Interviewer: What surface does this minibinder cover?

Designer: A mostly helical face of a GatB/YqeY domain-containing protein from Actinomycetes, where nonpolar side chains lie among charged ones. All structures and binding effects discussed here are predicted, and none is measured.

Interviewer: The target sequence is: MTSQLVRLAERFTQHSIPQYDQRMSKIKNNLQADIIESMKNGDKVRTGTLRMLLAAVIVEETSGSKHDINEEQFLKLVAREAKKRHESAQIYTDAGRQELADNELAEAKVLEEFLPAQLDDAELRDVINQAIAAVEADTGAAPTMKQMGAVMKQAQQLVAGRADGKRVSTAVRELLQ

The 63-residue binder starts as: MRPMTNLEAVEAWQAGEISDADFEAYIDRNPPAFAERARALRAYVREYGEPFTPEEIARHFGR

Structure prediction before any mutation:
């Protein structure tokens, strides 16, 4: 196969790629670009972390039925990978193996760069108050614990991954009592 | 001879010193967290042809 034919096919494929194929290529291409940049900078922790993240994307796309990973699925994957590092770091710290814990935390920091900035407690309360107001506008009455499910649905939409679900549910209960 | 460590098994597979079948058997004897990372590394190396460096392997598998 000549390089000219392959190059032409790649150009036509890129210009006429279905949207889900373009989306898949974009996530993996962006990760590859980040990996290359981190290698140029000599950032070995970042490089190793991103290569393993890209590996996890490949596994996810081939698990079960073949599918393209989208942005929502990618963020869930990244969040899961970061959570694993935090859990491992706590285990290592409890076992007195702080050097290993620090390695895990360094990897978690790299992964968290892909996640949206997390809400602080004041910001979370503001978002939950917006969720409560939305439910009140829809039903005509201030929600009570009886409407916990409706408030949680609105709160999770407004939070958009900027707070852990347990943290959100705890805060909703506190505000609804 | 002592058993291979997780790090040594990954390096051996990547270097072509053990087969896919032997690597899979090693993975099956290990906890799910190792298995997940080992299969991810294999998927990456097969997709891009770029082996992980010894430092990277030690970081992900030397725990």
């Amino acid at each position: 196969m000549t390089s000219q034919l392959v190059r032409l096919a790649e150009r036509f494929t890129q210009h006429s790629i279905p949207q889900y194929d373009q989306r898949m290529s974009k996530i993996k291409n962006n990760l590859q670009a980040d990996i290359i940049e981190s290698m140029k900078n000599g950032d070995k922790v970042r490089t190793g972390t991103l290569r393993m993240l890209l590996a996890a994307v490949i596994v996810e796309e081939t698990s079960g039925s073949k599918h393209d990973i989208n942005e929502e699925q990618f963020l869930k994957l990244v969040a899961r990978e970061a959570k694993k590092r935090h859990e491992s770091a706590q285990i290592y710290t409890d076992a007195g193996r702080q050097e290993l814990a620090d390695n895990e935390l360094a990897e978690a920091k790299v992964l968290e760069e892909f996640l949206p900035a997390q809400l602080d407690d004041a910001e979370l309360r503001d978002v939950i108050n917006q969720a409560i107001a939305a439910v009140e506008a829809d039903t005509g009455a201030a929600p009570t614990m009886k409407q916990m499910g409706a408030v949680m649905k609105q709160a999770q939409q407004l939070v958009a991954g900027r707070a852990d679900g347990k943290r959100v549910s705890t805060a909703v209960r506190e505000l609804l009592q | 001879m002592r058993p291979m460590t997780n790090l040594e098994a990954v390096e051996a597979w990547q270097a072509g010193e053990i087969s896919d079948a032997d690597f899979e058997a090693y993975i099956d004897r290990n906890p799910p967290a190792f298995a997940e990372r080992a299969r991810a590394l294999r998927a990456y190396v097969r997709e891009y042809g770029e082996p992980f460096t010894p430092e990277e392997i030690a970081r992900h598998f030397g725990r």

Each trial mutates the parent, the best binder so far. What about P51E+F52Y?

Designer: In the binder's loop, P51 makes a backbone hydrogen bond to target R51, while F52 rests against target R51 and M52. The predicted effect is negative. No reliable pose emerges, so contacts cannot explain why.

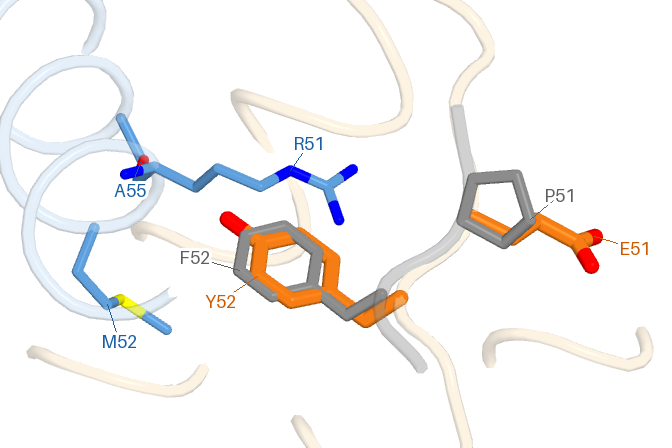
P51E+F52Y near target R51, M52 and A55, with old side chains gray, new ones orange and target residues blue. Only one of the repeated predictions is pictured each time, with dashes for its possible hydrogen bonds; the text goes by what most predictions agree on, which may be fewer bonds.

Interviewer: And R59N+F61W, in helix 4?

Designer: R59 touches target V45 and E107, and F61 meets target M52. The modelled interaction gets weaker. The binder's placement is uncertain, and neither mutation can be singled out.

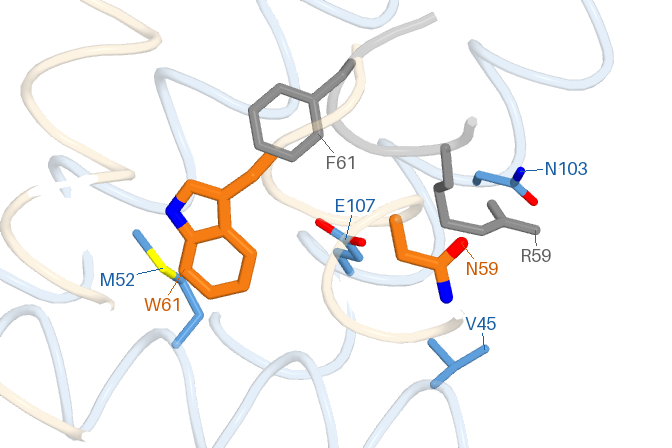
R59N+F61W near target V45, M52, N103 and E107.

Interviewer: What does A40Y do?

Designer: This helix 3 alanine touches only target A55. The mutation is expected to enhance affinity and is carried forward. Tyrosine reaches target M52, A55, A56, V59 and E81, hydrogen bonding to E81. Its ring probably covers nonpolar surface that alanine leaves open, while its hydroxyl suits the charged rim.

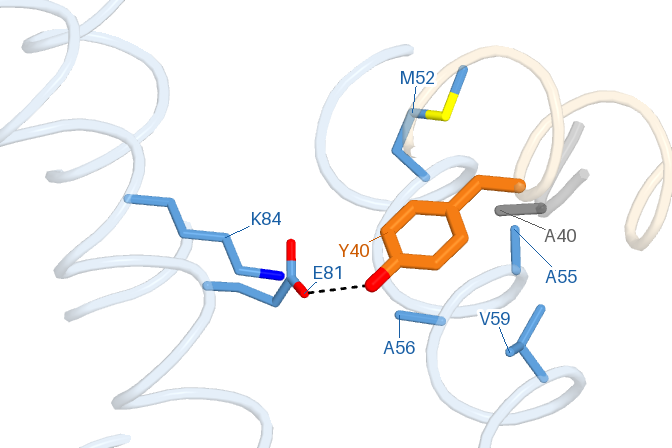
A40Y near target M52, A55, A56, V59 and E81.

Interviewer: How about Y40W+Y44V?

Designer: Besides that new tyrosine, this replaces Y44, which lies against target R51, L54 and A55 and hydrogen bonds to R51. The pair is predicted to destabilize the complex greatly. There is no dependable structure to inspect, but valine is probably too short to do Y44's job.

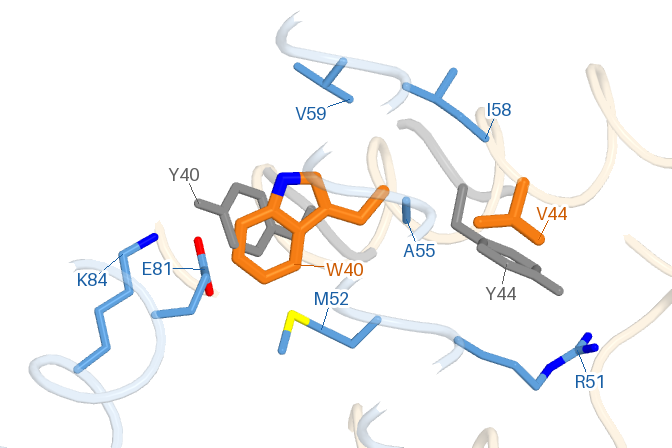
Y40W+Y44V near target R51, M52, A55 and E81.

Interviewer: What happens with Y48K+F52Y?

Designer: Y48, in helix 3, contacts target Q32, L54 and I58, and F52 contacts target R51 and M52. The modelled interaction gets much weaker. The binder shifts, with K48 only hydrogen bonding to Q32 and Y52 losing M52. Lost nonpolar contact at either site could be responsible.

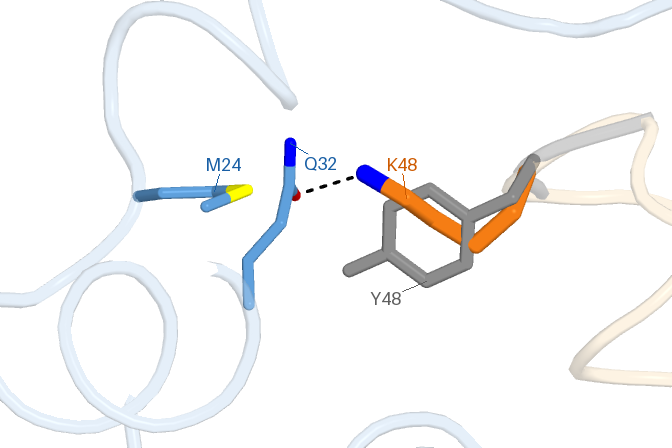
Y48K near target M24 and Q32, with the old binder laid onto the new pose.

Interviewer: And Y40W alone?

Designer: Y40 covers the patch around target A55 and bonds to target E81. The swap is expected to reduce affinity. Tryptophan touches the same residues but lacks the hydrogen bond, suggesting that a larger ring cannot make up for it.

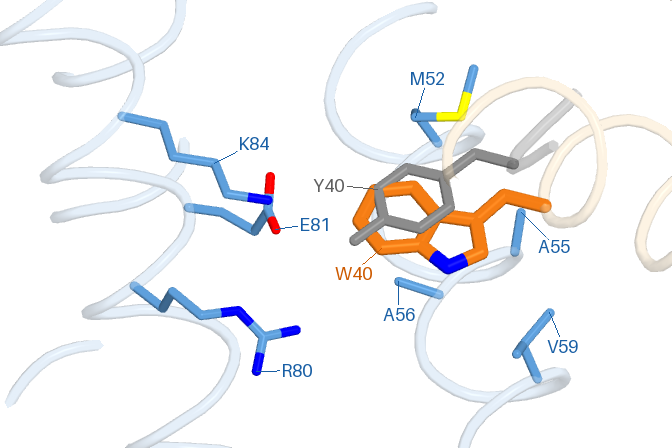
Y40W near target M52, A55, A56, V59 and E81.

Interviewer: What about Y40V?

Designer: Replacing that same tyrosine with valine has a strongly negative predicted effect. Valine keeps target M52, A55 and A56 but misses V59 and E81, so reach appears to matter.

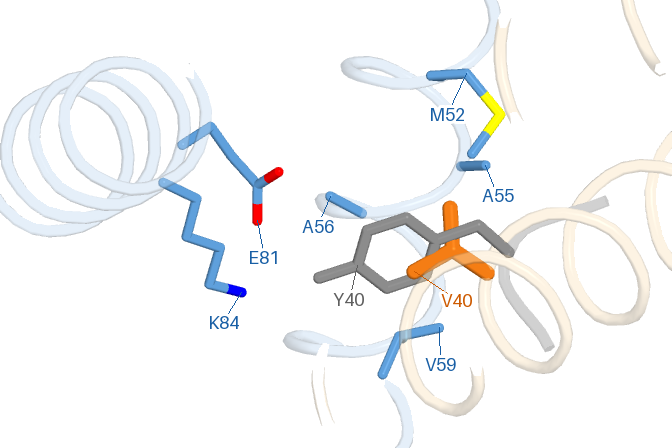
Y40V near target M52, A55, A56, V59 and E81.

Interviewer: How does Y44E+R59G fare?

Designer: Y44 sits on target R51, L54 and A55, whereas R59 only grazes target K44 in this parent. The modelled interaction gets far weaker, leaving no trustworthy pose. Glutamate may put charge against nonpolar surface, and glycine may loosen helix 4.

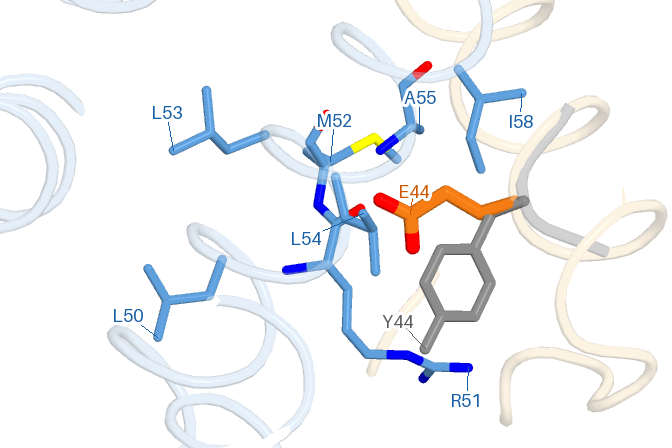
Y44E near target R51, L54 and A55, with the variant laid onto the earlier pose.

Interviewer: And E36R+Y48F?

Designer: E36, in helix 3, forms a salt bridge with target K84 but lies near the like-charged E81. Y48 meets target Q32, L54 and I58. Predicted affinity is essentially unchanged, and the parent stays. R36 touches K84, trading one repulsion for another, while F48 keeps tyrosine's contacts and adds target M24. The hydroxyl at 48 seems dispensable, unless opposing effects cancel.

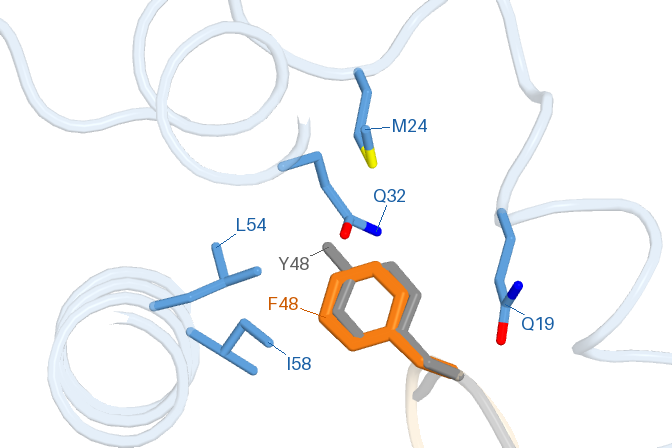
Y48F near target M24, Q32, L54 and I58, with the old binder laid onto the new pose.

Interviewer: What does R37Q+E56D do?

Designer: Both positions form salt bridges, R37 in helix 3 with target E104 and E56 in helix 4 with target R51. The pair is predicted to destabilize the complex. D56 keeps its bridge, while Q37 touches target M52 instead. Losing the positive charge is a plausible cause, though the shorter acid may contribute.

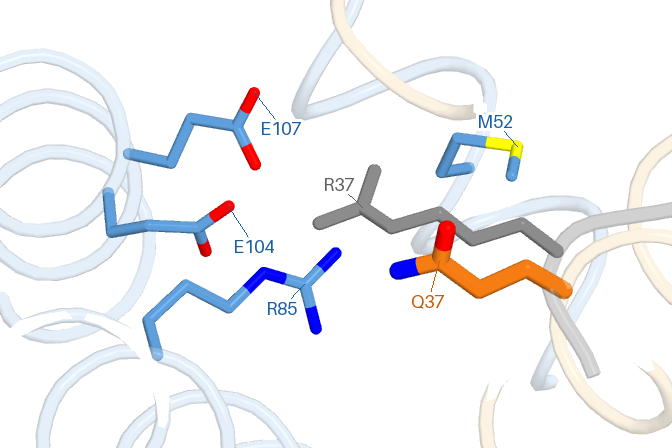
R37Q near target M52, R85, E104 and E107.

Interviewer: How about Y40H+E50T?

Designer: Y40 spans target M52 to E81, and loop residue E50 makes a backbone hydrogen bond to target R51. The predicted effect is negative. T50 preserves that bond, but H40 loses M52 and E81, which points tentatively to the smaller ring.

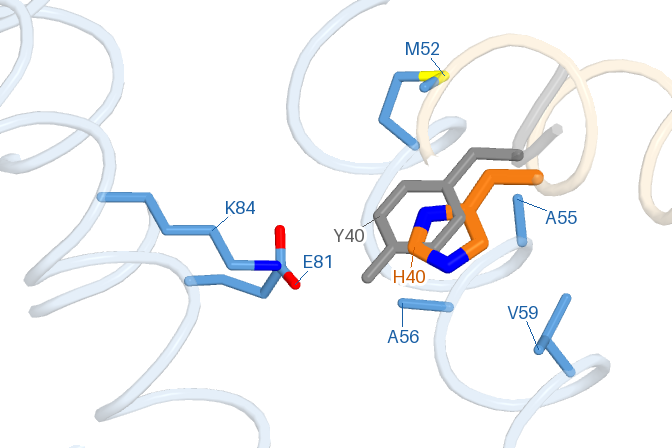
Y40H near target M52, A55, A56, V59 and E81.

Interviewer: And E50T+E56R?

Designer: Both glutamates engage target R51, through a backbone bond and a salt bridge respectively. This is expected to reduce affinity sharply. The pose is unresolved, but an arginine at 56 would plausibly repel R51.

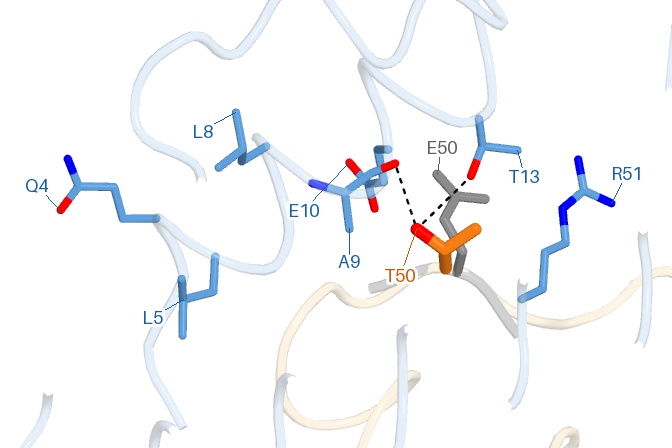
E50T near target L5, L8 and R51.

Interviewer: What happens with H60L+R63K?

Designer: H60, in helix 4, lies against target G48 and M52, and the terminal R63 just brushes target Y92 and L100. The modelled interaction gets stronger, and both mutations enter the parent. L60 contacts M52, and K63 forms a salt bridge with target E104. A greasier partner for methionine, the charge pair, or both could explain the gain.

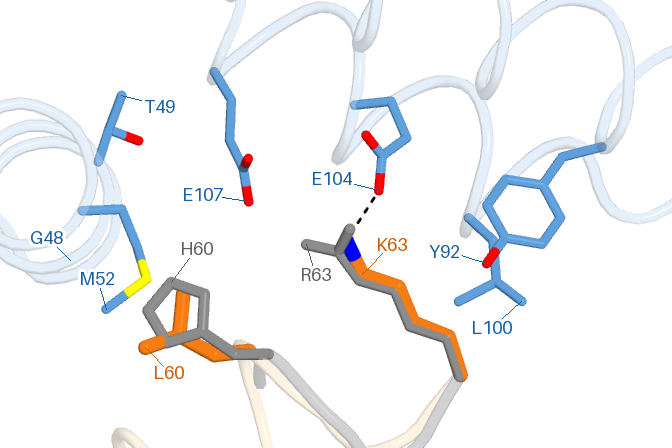
H60L+R63K near target G48, M52, Y92 and E104.

Interviewer: What about R59F?

Designer: R59 now leans on target K44. The predicted effect is negative. Phenylalanine meets target V45, N103 and E107 instead, and perhaps suits this largely polar edge less well than a flexible, charged side chain.

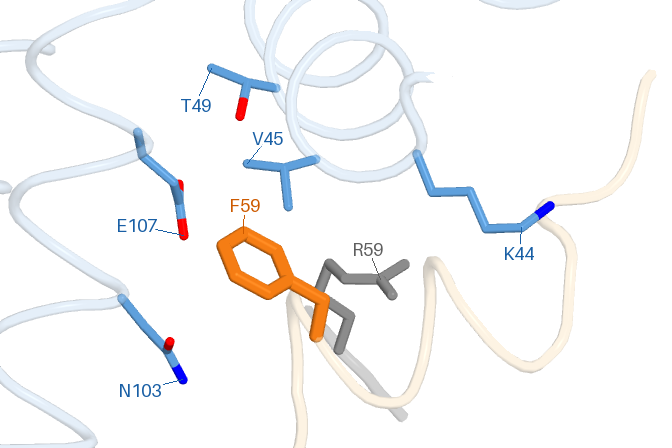
R59F near target K44, V45, N103 and E107.

Interviewer: And Y48W?

Designer: Y48 still contacts target Q32, L54 and I58. Tryptophan is predicted to destabilize the complex severely. It keeps L54 and gains target M24 but loses Q32 and I58, suggesting that the bulkier ring cannot settle in the same place.

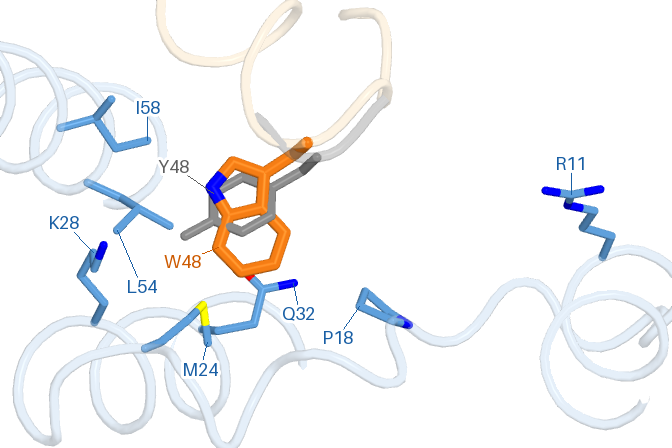
Y48W near target M24, Q32, L54 and I58.

Interviewer: How does E50R fare?

Designer: E50 has its backbone bond to target R51. The modelled interaction gets much weaker. That bond survives, so the contacts don't explain the result, although reversing the charge near R51 may be unfavorable.

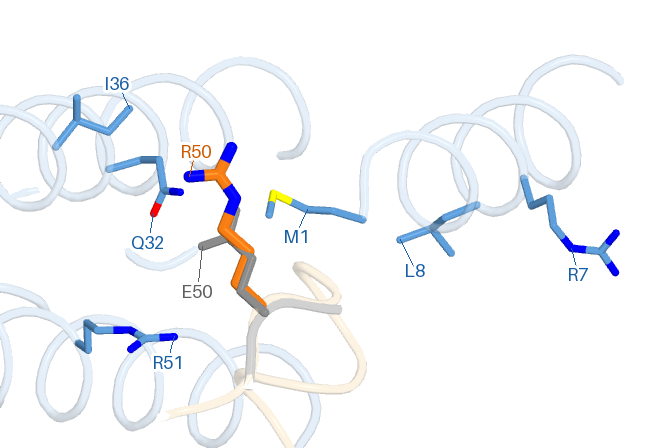
E50R near target R7, L8, I36 and R51.

Interviewer: What does Y48I+T53S do?

Designer: Y48 covers target Q32, L54 and I58, while loop residue T53 has no lasting target contact. The predicted effect is positive, making this the parent. I48 keeps L54 and I58, and S53 remains uninvolved. Elsewhere, binder E47 gains a salt bridge to target K28, and binder R37 reaches target M52. A compact side chain at 48 may let helix 3 seat better, though serine's share is unknown.

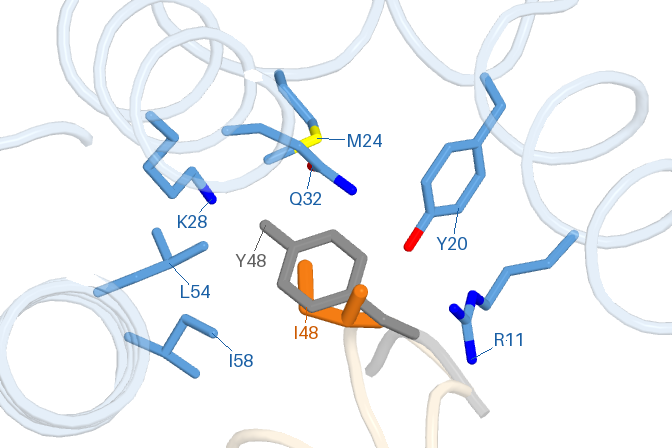
Y48I near target K28, Q32, L54 and I58.

Interviewer: And R59F on this parent?

Designer: R59 still rests against target K44. The mutation is again expected to reduce affinity. The ring meets target V45, N103 and E107 as before, supporting the idea that this edge prefers arginine.

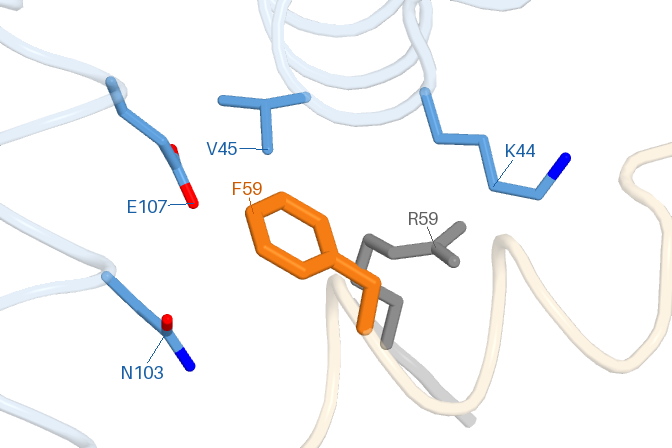
R59F near target K44, V45, N103 and E107.

Interviewer: How about R37F+Y40F?

Designer: R37 touches target M52 and bridges to target E107, despite the nearby positive R85. Y40 retains its nonpolar patch and its bond to target E81. The predicted effect is strongly negative. Both phenylalanines keep the nonpolar contacts, but the salt bridge and hydrogen bond vanish, so one or both probably matter.

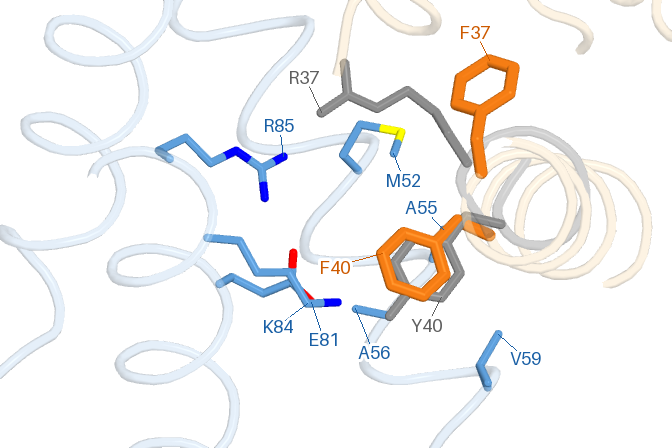
R37F+Y40F near target M52, A55, V59, E81 and R85.

Interviewer: Which design is best overall?

Designer: The one carrying A40Y+Y48I+T53S+H60L+R63K. Its interface is confidently predicted, and its modelled interaction is far stronger than the starting design's.

Its sequence is: MRPMTNLEAVEAWQAGEISDADFEAYIDRNPPAFAERARYLRAYVREIGEPFSPEEIARLFGK

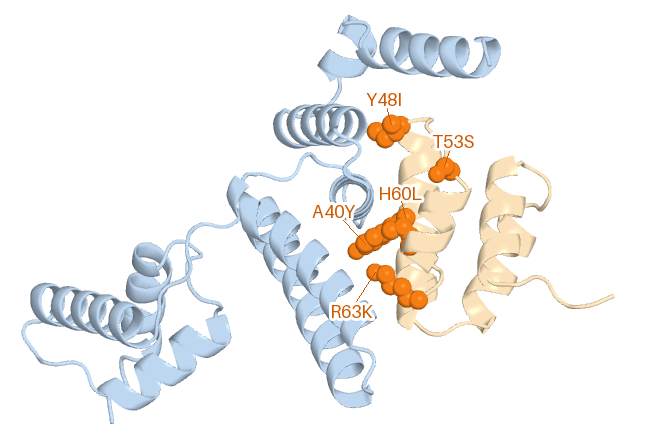
The final complex, with the target pale blue, the binder pale orange and side chains that differ from the start as orange spheres.

Interviewer: What does this target want from a binder?

Designer: The predictions favor nonpolar cover over target M52, L54, A55, I58 and V59, with polar partners around it. The clearest case is tyrosine at binder position 40, whose ring covers the patch while its hydroxyl reaches target E81. With evidence only from paired mutations, they also favor the binder's aromatic Y44 and F52 and its aliphatic I48 and L60.

At the rim, they favor acids at binder positions 50 and 56 near target R51, and positive side chains at 37 and 63 facing target E104 and E107. They argue against replacing binder Y40, placing tryptophan at 48 or phenylalanine at 59, and bringing positive charge close to target R51.